# Tuning a minibinder against a bacterial cupin

The target is a bacterial Cupin 2 conserved barrel domain-containing protein, or possibly one domain of it: MAEDLRDEVHAMADLNIKHQDEADETREFADKGRVEIFDLDGSKMGLVRMEPGWRWSVHVKPQMGTERCMAHHLGYCAAGRMKIRMESGEEGEIGPGDTFSISPGHDAWVEGDEAFVAVDFGAPEAFARKAPPAEAAPPPIH

The starting binder is a 70-residue, three-helix miniprotein: QRRNRTPREEYTYEVMRREVFRQLKKKLPGISDETAQEAAEWIMDESMDEGLLDWLDVQEKIEAFVAANQ

Co-folded model of the target and the binder:
Amino acid sequence: MAEDLRDEVHAMADLNIKHQDEADETREFADKGRVEIFDLDGSKMGLVRMEPGWRWSVHVKPQMGTERCMAHHLGYCAAGRMKIRMESGEEGEIGPGDTFSISPGHDAWVEGDEAFVAVDFGAPEAFARKAPPAEAAPPPIH
Amino acid sequence: QRRNRTPREEYTYEVMRREVFRQLKKKLPGISDETAQEAAEWIMDESMDEGLLDWLDVQEKIEAFVAANQ
């Protein structure tokens, strides 16, 4: 019993290496984009590829049901350019070599003719994922 | 005790709270604005107290609230 538990914990907590073709989940957005999600000992990482013409409010919003993307993004852009518009009205552009942090409440679109390629360390599993079925919960205070 | 929130955390709280309100009004069409606002605040306060704000966690709370109040 104790030996079995130690073996299981050791295997789960050791070195975890995955090739890019070993994603644990793949989320696709029509033919315009993809996020491949890797579970590395409970830490999630996303490999993002969005083609020219991709826009969250066009290709993702119909599936998500929120007004804007509510994911946290923390990442690094390897290629391409992505425009970001926050609910506040603030806009920015992410390009090759940029690190970025994007708060919830945004729209985003690929700018130019090159695919946007990035690694996302924030909350990649929240990107385009619908909530699981509801469970019973306490009612509000009032 | 409740810790001080950074400006980014306060921004995220408010953006998410507004989206929660919108979801509650959409999913419970008979809910009053006052009740939807109070529920949205409750959901966001619970999420913040449990850790960093994560929309998937907030969505679970929305769906649970909706199920309990249909």

The site consists mostly of target loops, including G65 to E67, M70, E87 and S103 to G105, with A126 and R129 on a helix. The binder meets it mainly through helices 1 and 3. All structures and binding outcomes here are computed predictions, with none measured experimentally.

Each trial makes replacements in the working design, the best binder so far, and is compared with it.

## Trial 1

What do E19D, E38R and E63V do together?

Prediction: The modelled interaction gets weaker. In helix 1, the shorter D19 keeps its hydrogen bond to the target's E67 backbone, but binder Q23 loses its bond to target G65, and binder L56 leaves target A126. Positions 38 and 63 remain peripheral. No single replacement can be blamed.

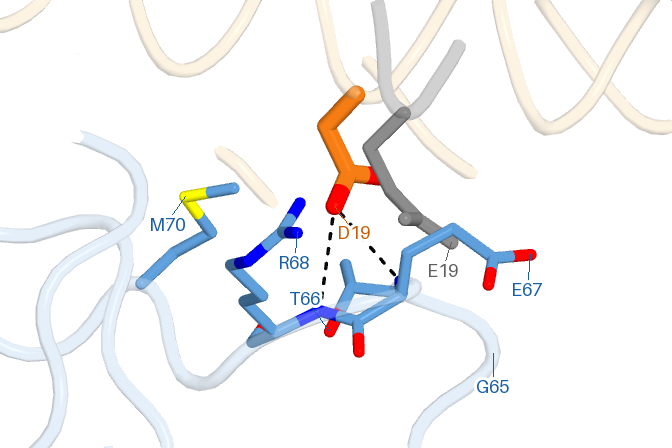
E19D beside target G65 to R68 and M70, with the old side chain gray, the new one orange and target residues blue. These views use one predicted model apiece and draw its polar contacts as dashes; the text follows the consensus of the predictions, so the two can differ.

## Trial 2

How does E19D fare alongside F65Y?

Prediction: The pair underperforms in silico. Binder position 65 has no lasting target contact either way. Binder Q23 again loses its bond, and M16 separates from target M70. Both trials share E19D, suggesting that glutamate's extra reach suits this loop.

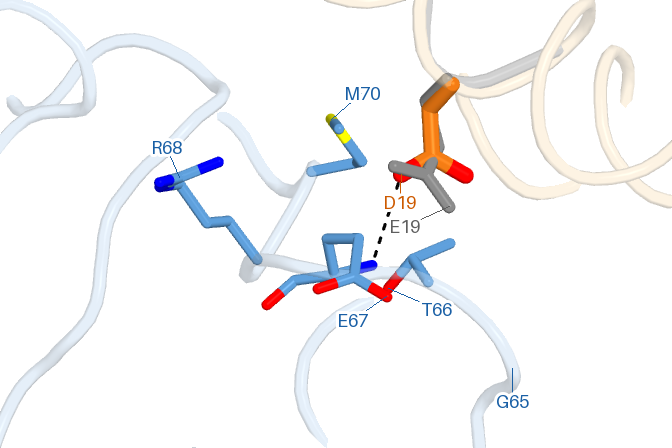
E19D near target G65 to R68 and M70, with the old binder overlaid on the new pose.

## Trial 3

What follows from Q23N, Q59M and N69M?

Prediction: They are predicted to impair binding. Binder Q23 hydrogen-bonds to the target's G65 backbone, which the shorter asparagine only grazes. In helix 3, M59 gains packing against target A131, while M69 stays unengaged. The lost reach may outweigh the added packing.

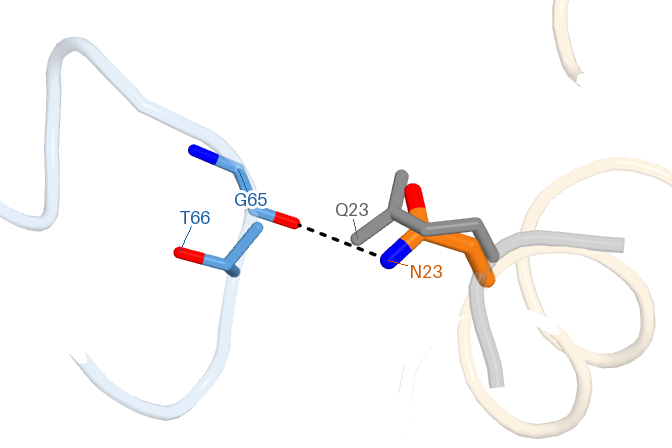
Q23N beside target G65 and T66.

## Trial 4

What happens with V15T and Q59M?

Prediction: Modelled binding is about unchanged, and the working design stays. Threonine, similar in size to valine, brushes the same target residues, including M70 and P104. Binder position 59 makes only glancing contact before and after.

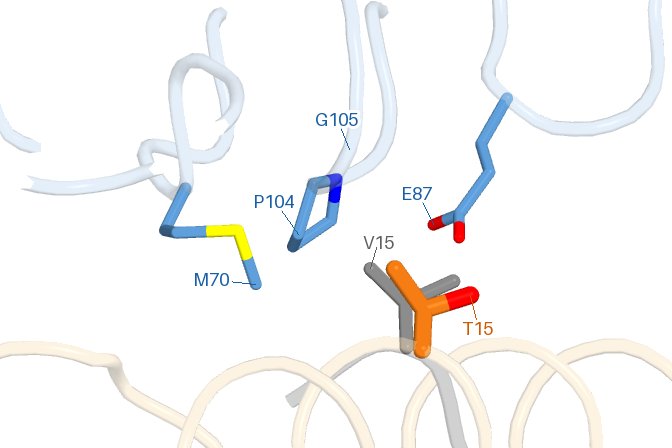
V15T among target M70, E87, P104 and G105.

## Trial 5

What is the effect of R8T, E19L and D54V?

Prediction: The predicted effect is strongly negative, and the binder cannot be placed reliably. In the working design, R8 hydrogen-bonds to target S101 and S103, and E19 to the target's E67 backbone. Leucine's side chain cannot form such a bond, a plausible cause that this trial does not isolate.

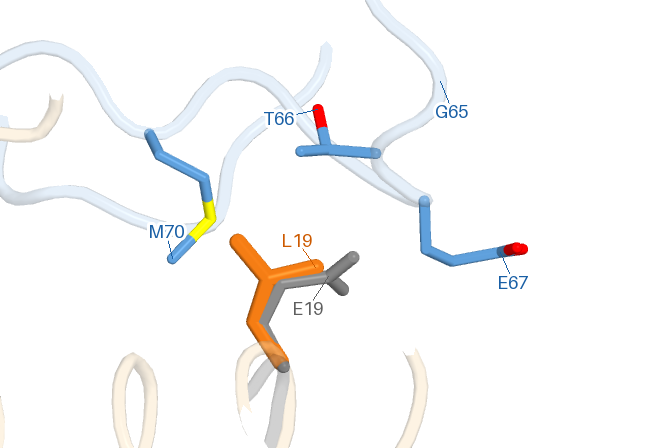
E19L overlaid on the earlier pose, near target G65 to E67 and M70.

## Trial 6

How do R22W, Q23E and F65L perform?

Prediction: They underperform badly in silico, leaving no dependable pose. Binder R22 ordinarily lies against target E67, with Q23 bonded to target G65. Removing a positive charge and adding a negative one may be unfavorable beside that acidic residue, though F65L could also contribute.

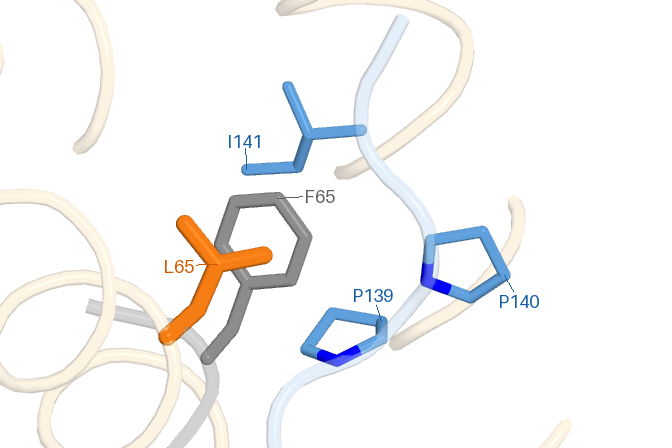
F65L with target P139, P140 and I141.

## Trial 7

What comes of R22E, E38H and N69Q?

Prediction: The modelled interaction weakens. Binder position 22 loses its contact with target E67, as might be expected of like charges. The other two replacements alter only faint contacts near the target's C-terminus.

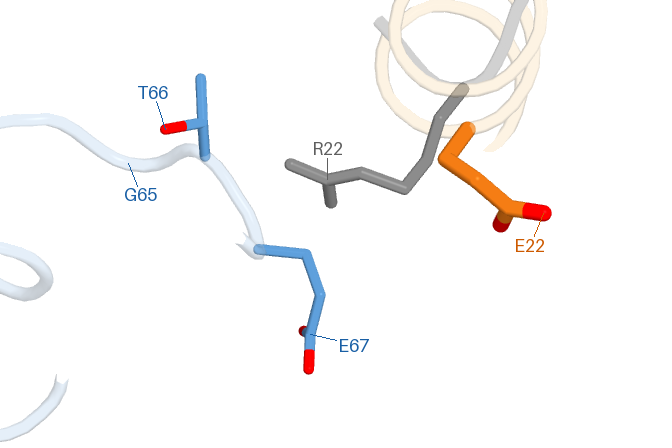
R22E with target G65, T66 and E67.

## Trial 8

What do M16Y and L56P do?

Prediction: They are predicted to improve binding, and both enter the working design. In helix 1, Y16 preserves methionine's packing against target M70 and P104 and adds a hydrogen bond to the M70 backbone. In helix 3, P56 rests on target A126 and R129, as leucine does.

Binder Y11 and V15 also engage target P104 more, although T12 loosens there and bonds to target S103 and G65 disappear. Tyrosine's combination of a broad ring and a polar tip may explain the gain, but proline could share the credit.

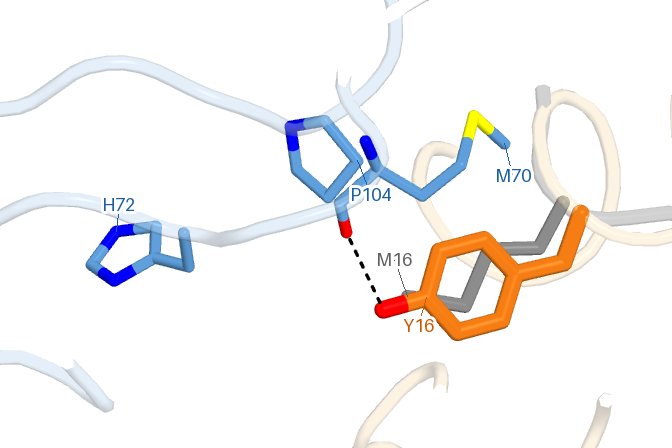
M16Y beside target M70, H72 and P104.

## Trial 9

How does the design respond to E19L, Q23N and F65W?

Prediction: The modelled interaction gets much weaker, with no trustworthy placement. The replacements remove binder E19's bond to target E67, shorten the now lightly engaged Q23, and enlarge F65 where it meets target P138 and I141. A second collapse involving E19L casts suspicion on that replacement.

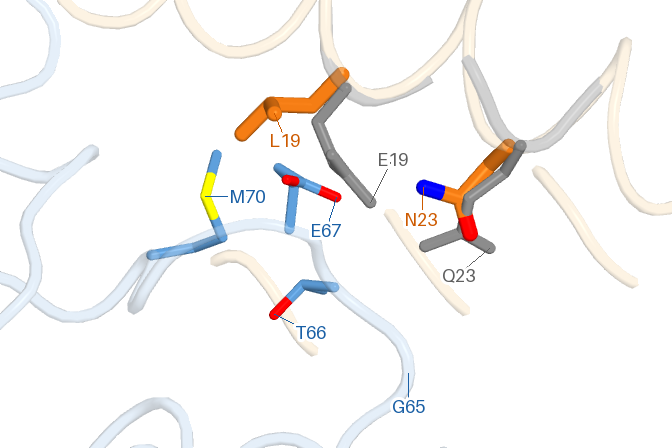
E19L and Q23N overlaid on the earlier pose, near target G65 to E67 and M70.

## Trial 10

What results from R8K, T12D and D54E?

Prediction: The predicted effect is positive, and all three are carried forward. K8 gives up the hydrogen bond that R8 makes to target H72 at this stage. In exchange, D12 in helix 1 and E54 in a binder loop both bond to that histidine, and D12 also nestles against it and target P104. Binder Q23 regains its bond to target G65.

Carboxylates are good partners for a histidine's ring NH groups, which may account for the joint benefit.

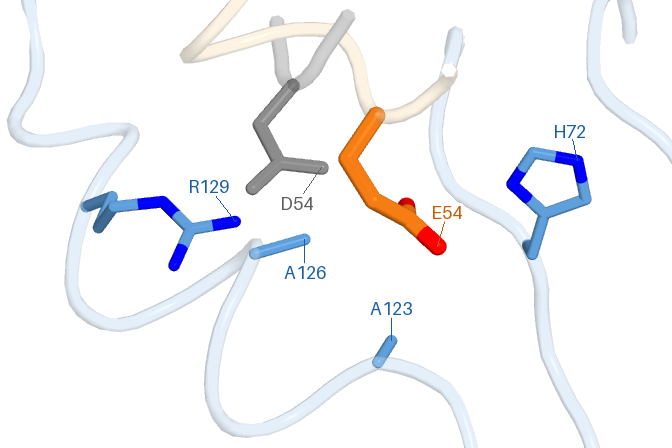
D54E with target H72, A123, A126 and R129.

## Trial 11

What changes with R5L and F21V?

Prediction: This variant underperforms in silico. Neither position holds a target contact before or after, so direct contacts do not explain the result. Elsewhere, binder Q23 and E54 lose their bonds, possibly through a shift in the binder's own packing.

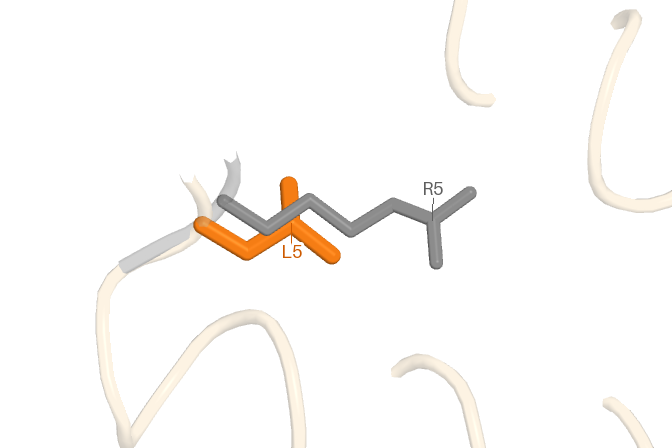
R5L, with the old binder overlaid on the new pose.

## Trial 12

How do R22S and D57I fare?

Prediction: They are predicted to impair binding severely. Binder R22 bonds to the target's G65 backbone and leans on E67, whereas serine does neither. In helix 3, I57 trades aspartate's salt bridge with target R129 for packing against target R129 and P132. Losing complementary charge at two places probably contributes.

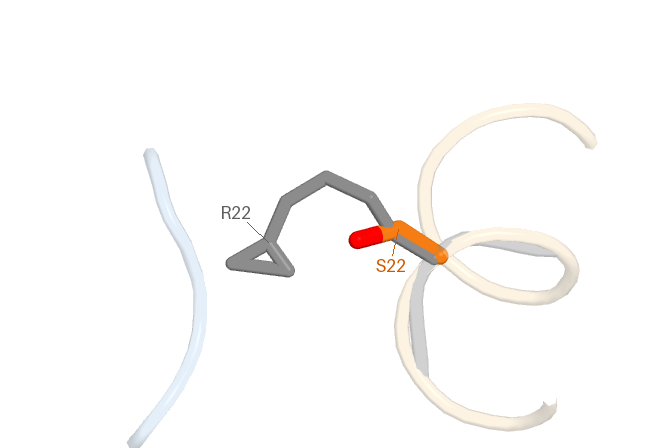
R22S, with the old binder superimposed on the new pose.

## Trial 13

What is the outcome of K8Y, D12T and V15I?

Prediction: The predicted effect is negative. Y8 adds packing against target H72, and I15 against target M70, but neither T12 nor binder E54 now hydrogen-bonds to H72. The extra nonpolar contact appears to be a poor substitute for those bonds.

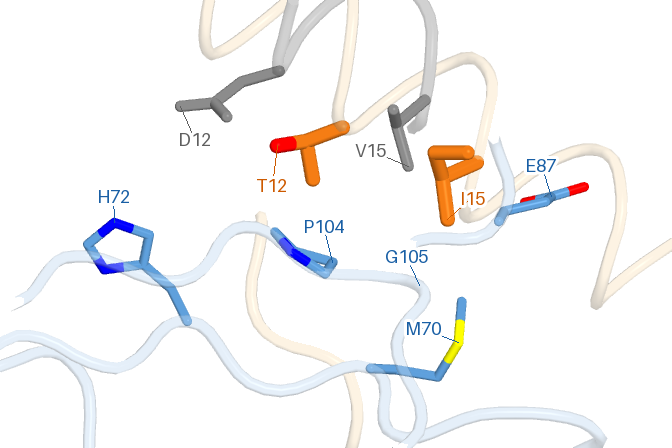
V15I and D12T among target M70, H72, E87, P104 and G105.

## Trial 14

What do Y16R and K26V bring?

Prediction: The modelled interaction becomes far weaker. R16 retains tyrosine's contacts with target M70 and P104, and V26 loses only a light touch on target G65. However, the pose shifts, and binder Y11, Q23 and E54 lose hydrogen bonds. Preserving local contacts does not guarantee the same overall fit.

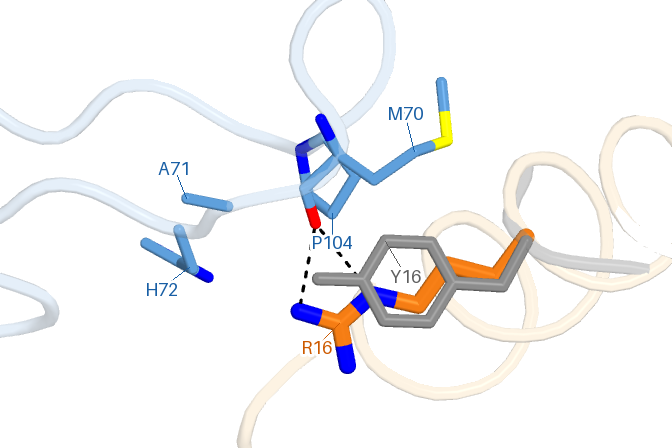
Y16R near target M70 to H72 and P104, with the old binder overlaid on the new pose.

## Trial 15

How do E19A and V66T affect the design?

Prediction: It underperforms by a wide margin in silico, and its placement becomes uncertain. Binder V66 has no stable target contact, while E19 lies against target T66 and M70 and bonds to the E67 backbone. Alanine lacks both the reach and the carboxylate, making it the likelier cause.

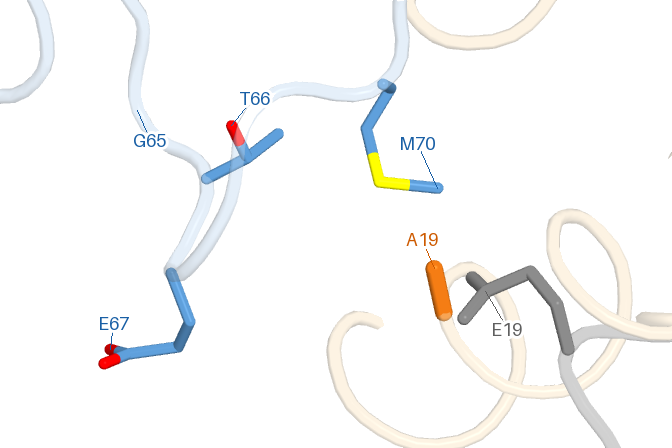
E19A with target G65 to E67 and M70.

## Trial 16

What follows from E19K and R22K?

Prediction: The predicted effect is sharply negative, with no reliable pose. K22 keeps its charge but lacks arginine's branched hydrogen-bonding group. K19 reverses the charge and swaps an acceptor for a donor. Of the variants tried at binder position 19, only those with aspartate retain a pose, suggesting that the target's E67 backbone needs an acceptor there.

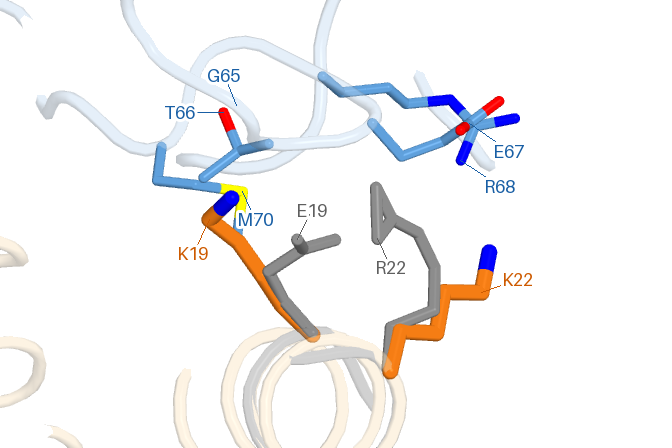
E19K and R22K overlaid on the earlier pose, near target G65 to R68 and M70.

## Trial 17

What happens with L24I and K27E?

Prediction: The predicted effect is roughly neutral, and neither is kept. These helix 1 positions make no persistent target contact in either form, which may be why even a charge reversal is tolerated.

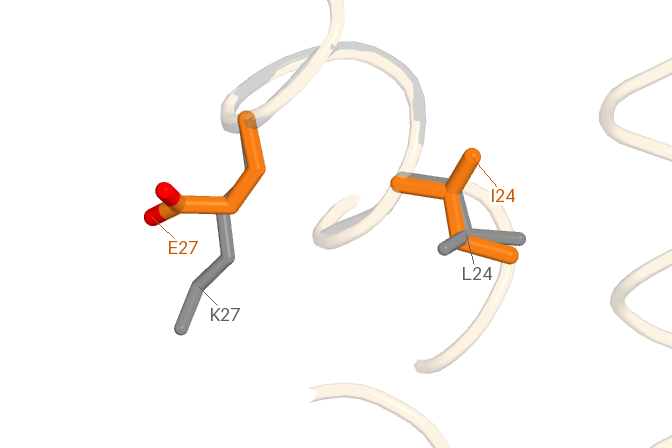
K27E and L24I, with the old binder overlaid on the new pose.

## Trial 18

How do Y11P and K27R perform?

Prediction: The pair is predicted to impair binding greatly. Binder Y11 rests on target S103 and bonds to the P104 backbone, and proline loses both contacts. Position 27 stays unengaged, while binder Q23 and E54 lose their bonds. Lacking a backbone NH, proline may also distort helix 1.

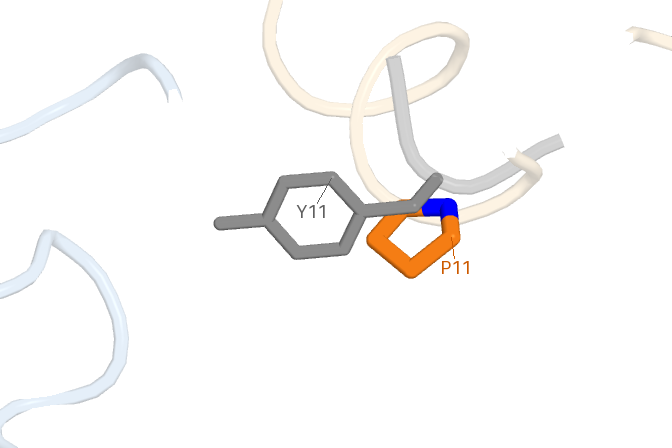
Y11P, with the old binder superimposed on the new pose.

## What the target wants

The best design comes from trial 10, carries R8K, T12D, M16Y, D54E and L56P, and far outperforms the start in silico: QRRNRTPKEEYDYEVYRREVFRQLKKKLPGISDETAQEAAEWIMDESMDEGLLEWPDVQEKIEAFVAANQ

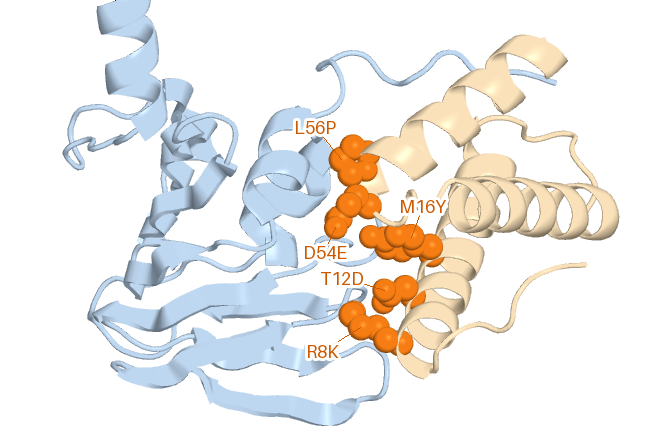
The final complex, with the target pale blue, the binder pale orange and side chains that differ from the start as orange spheres.

The predictions favor an interface carried by binder helix 1. Y11, V15 and Y16 gather around target P104, with the tyrosines adding hydrogen bonds to the target backbone. Along the target's G65 to E67 loop, long polar side chains are preferred: glutamate at binder position 19, arginine at 22 and, less certainly, glutamine at 23.

Acidic binder residues at 12 and 54 engage target H72. Binder R18 and D57 form salt bridges with target E87 and R129, respectively, and binder W55 covers target T66 and M70, although R18 and W55 are never varied.

The predictions disfavor shortening E19 and especially removing its carboxylate. They also count against losing R22, trading the acids at 12 or 57 for neutral side chains, and placing arginine at 16 or proline at 11. Because every trial combines replacements, each single-position preference remains an inference.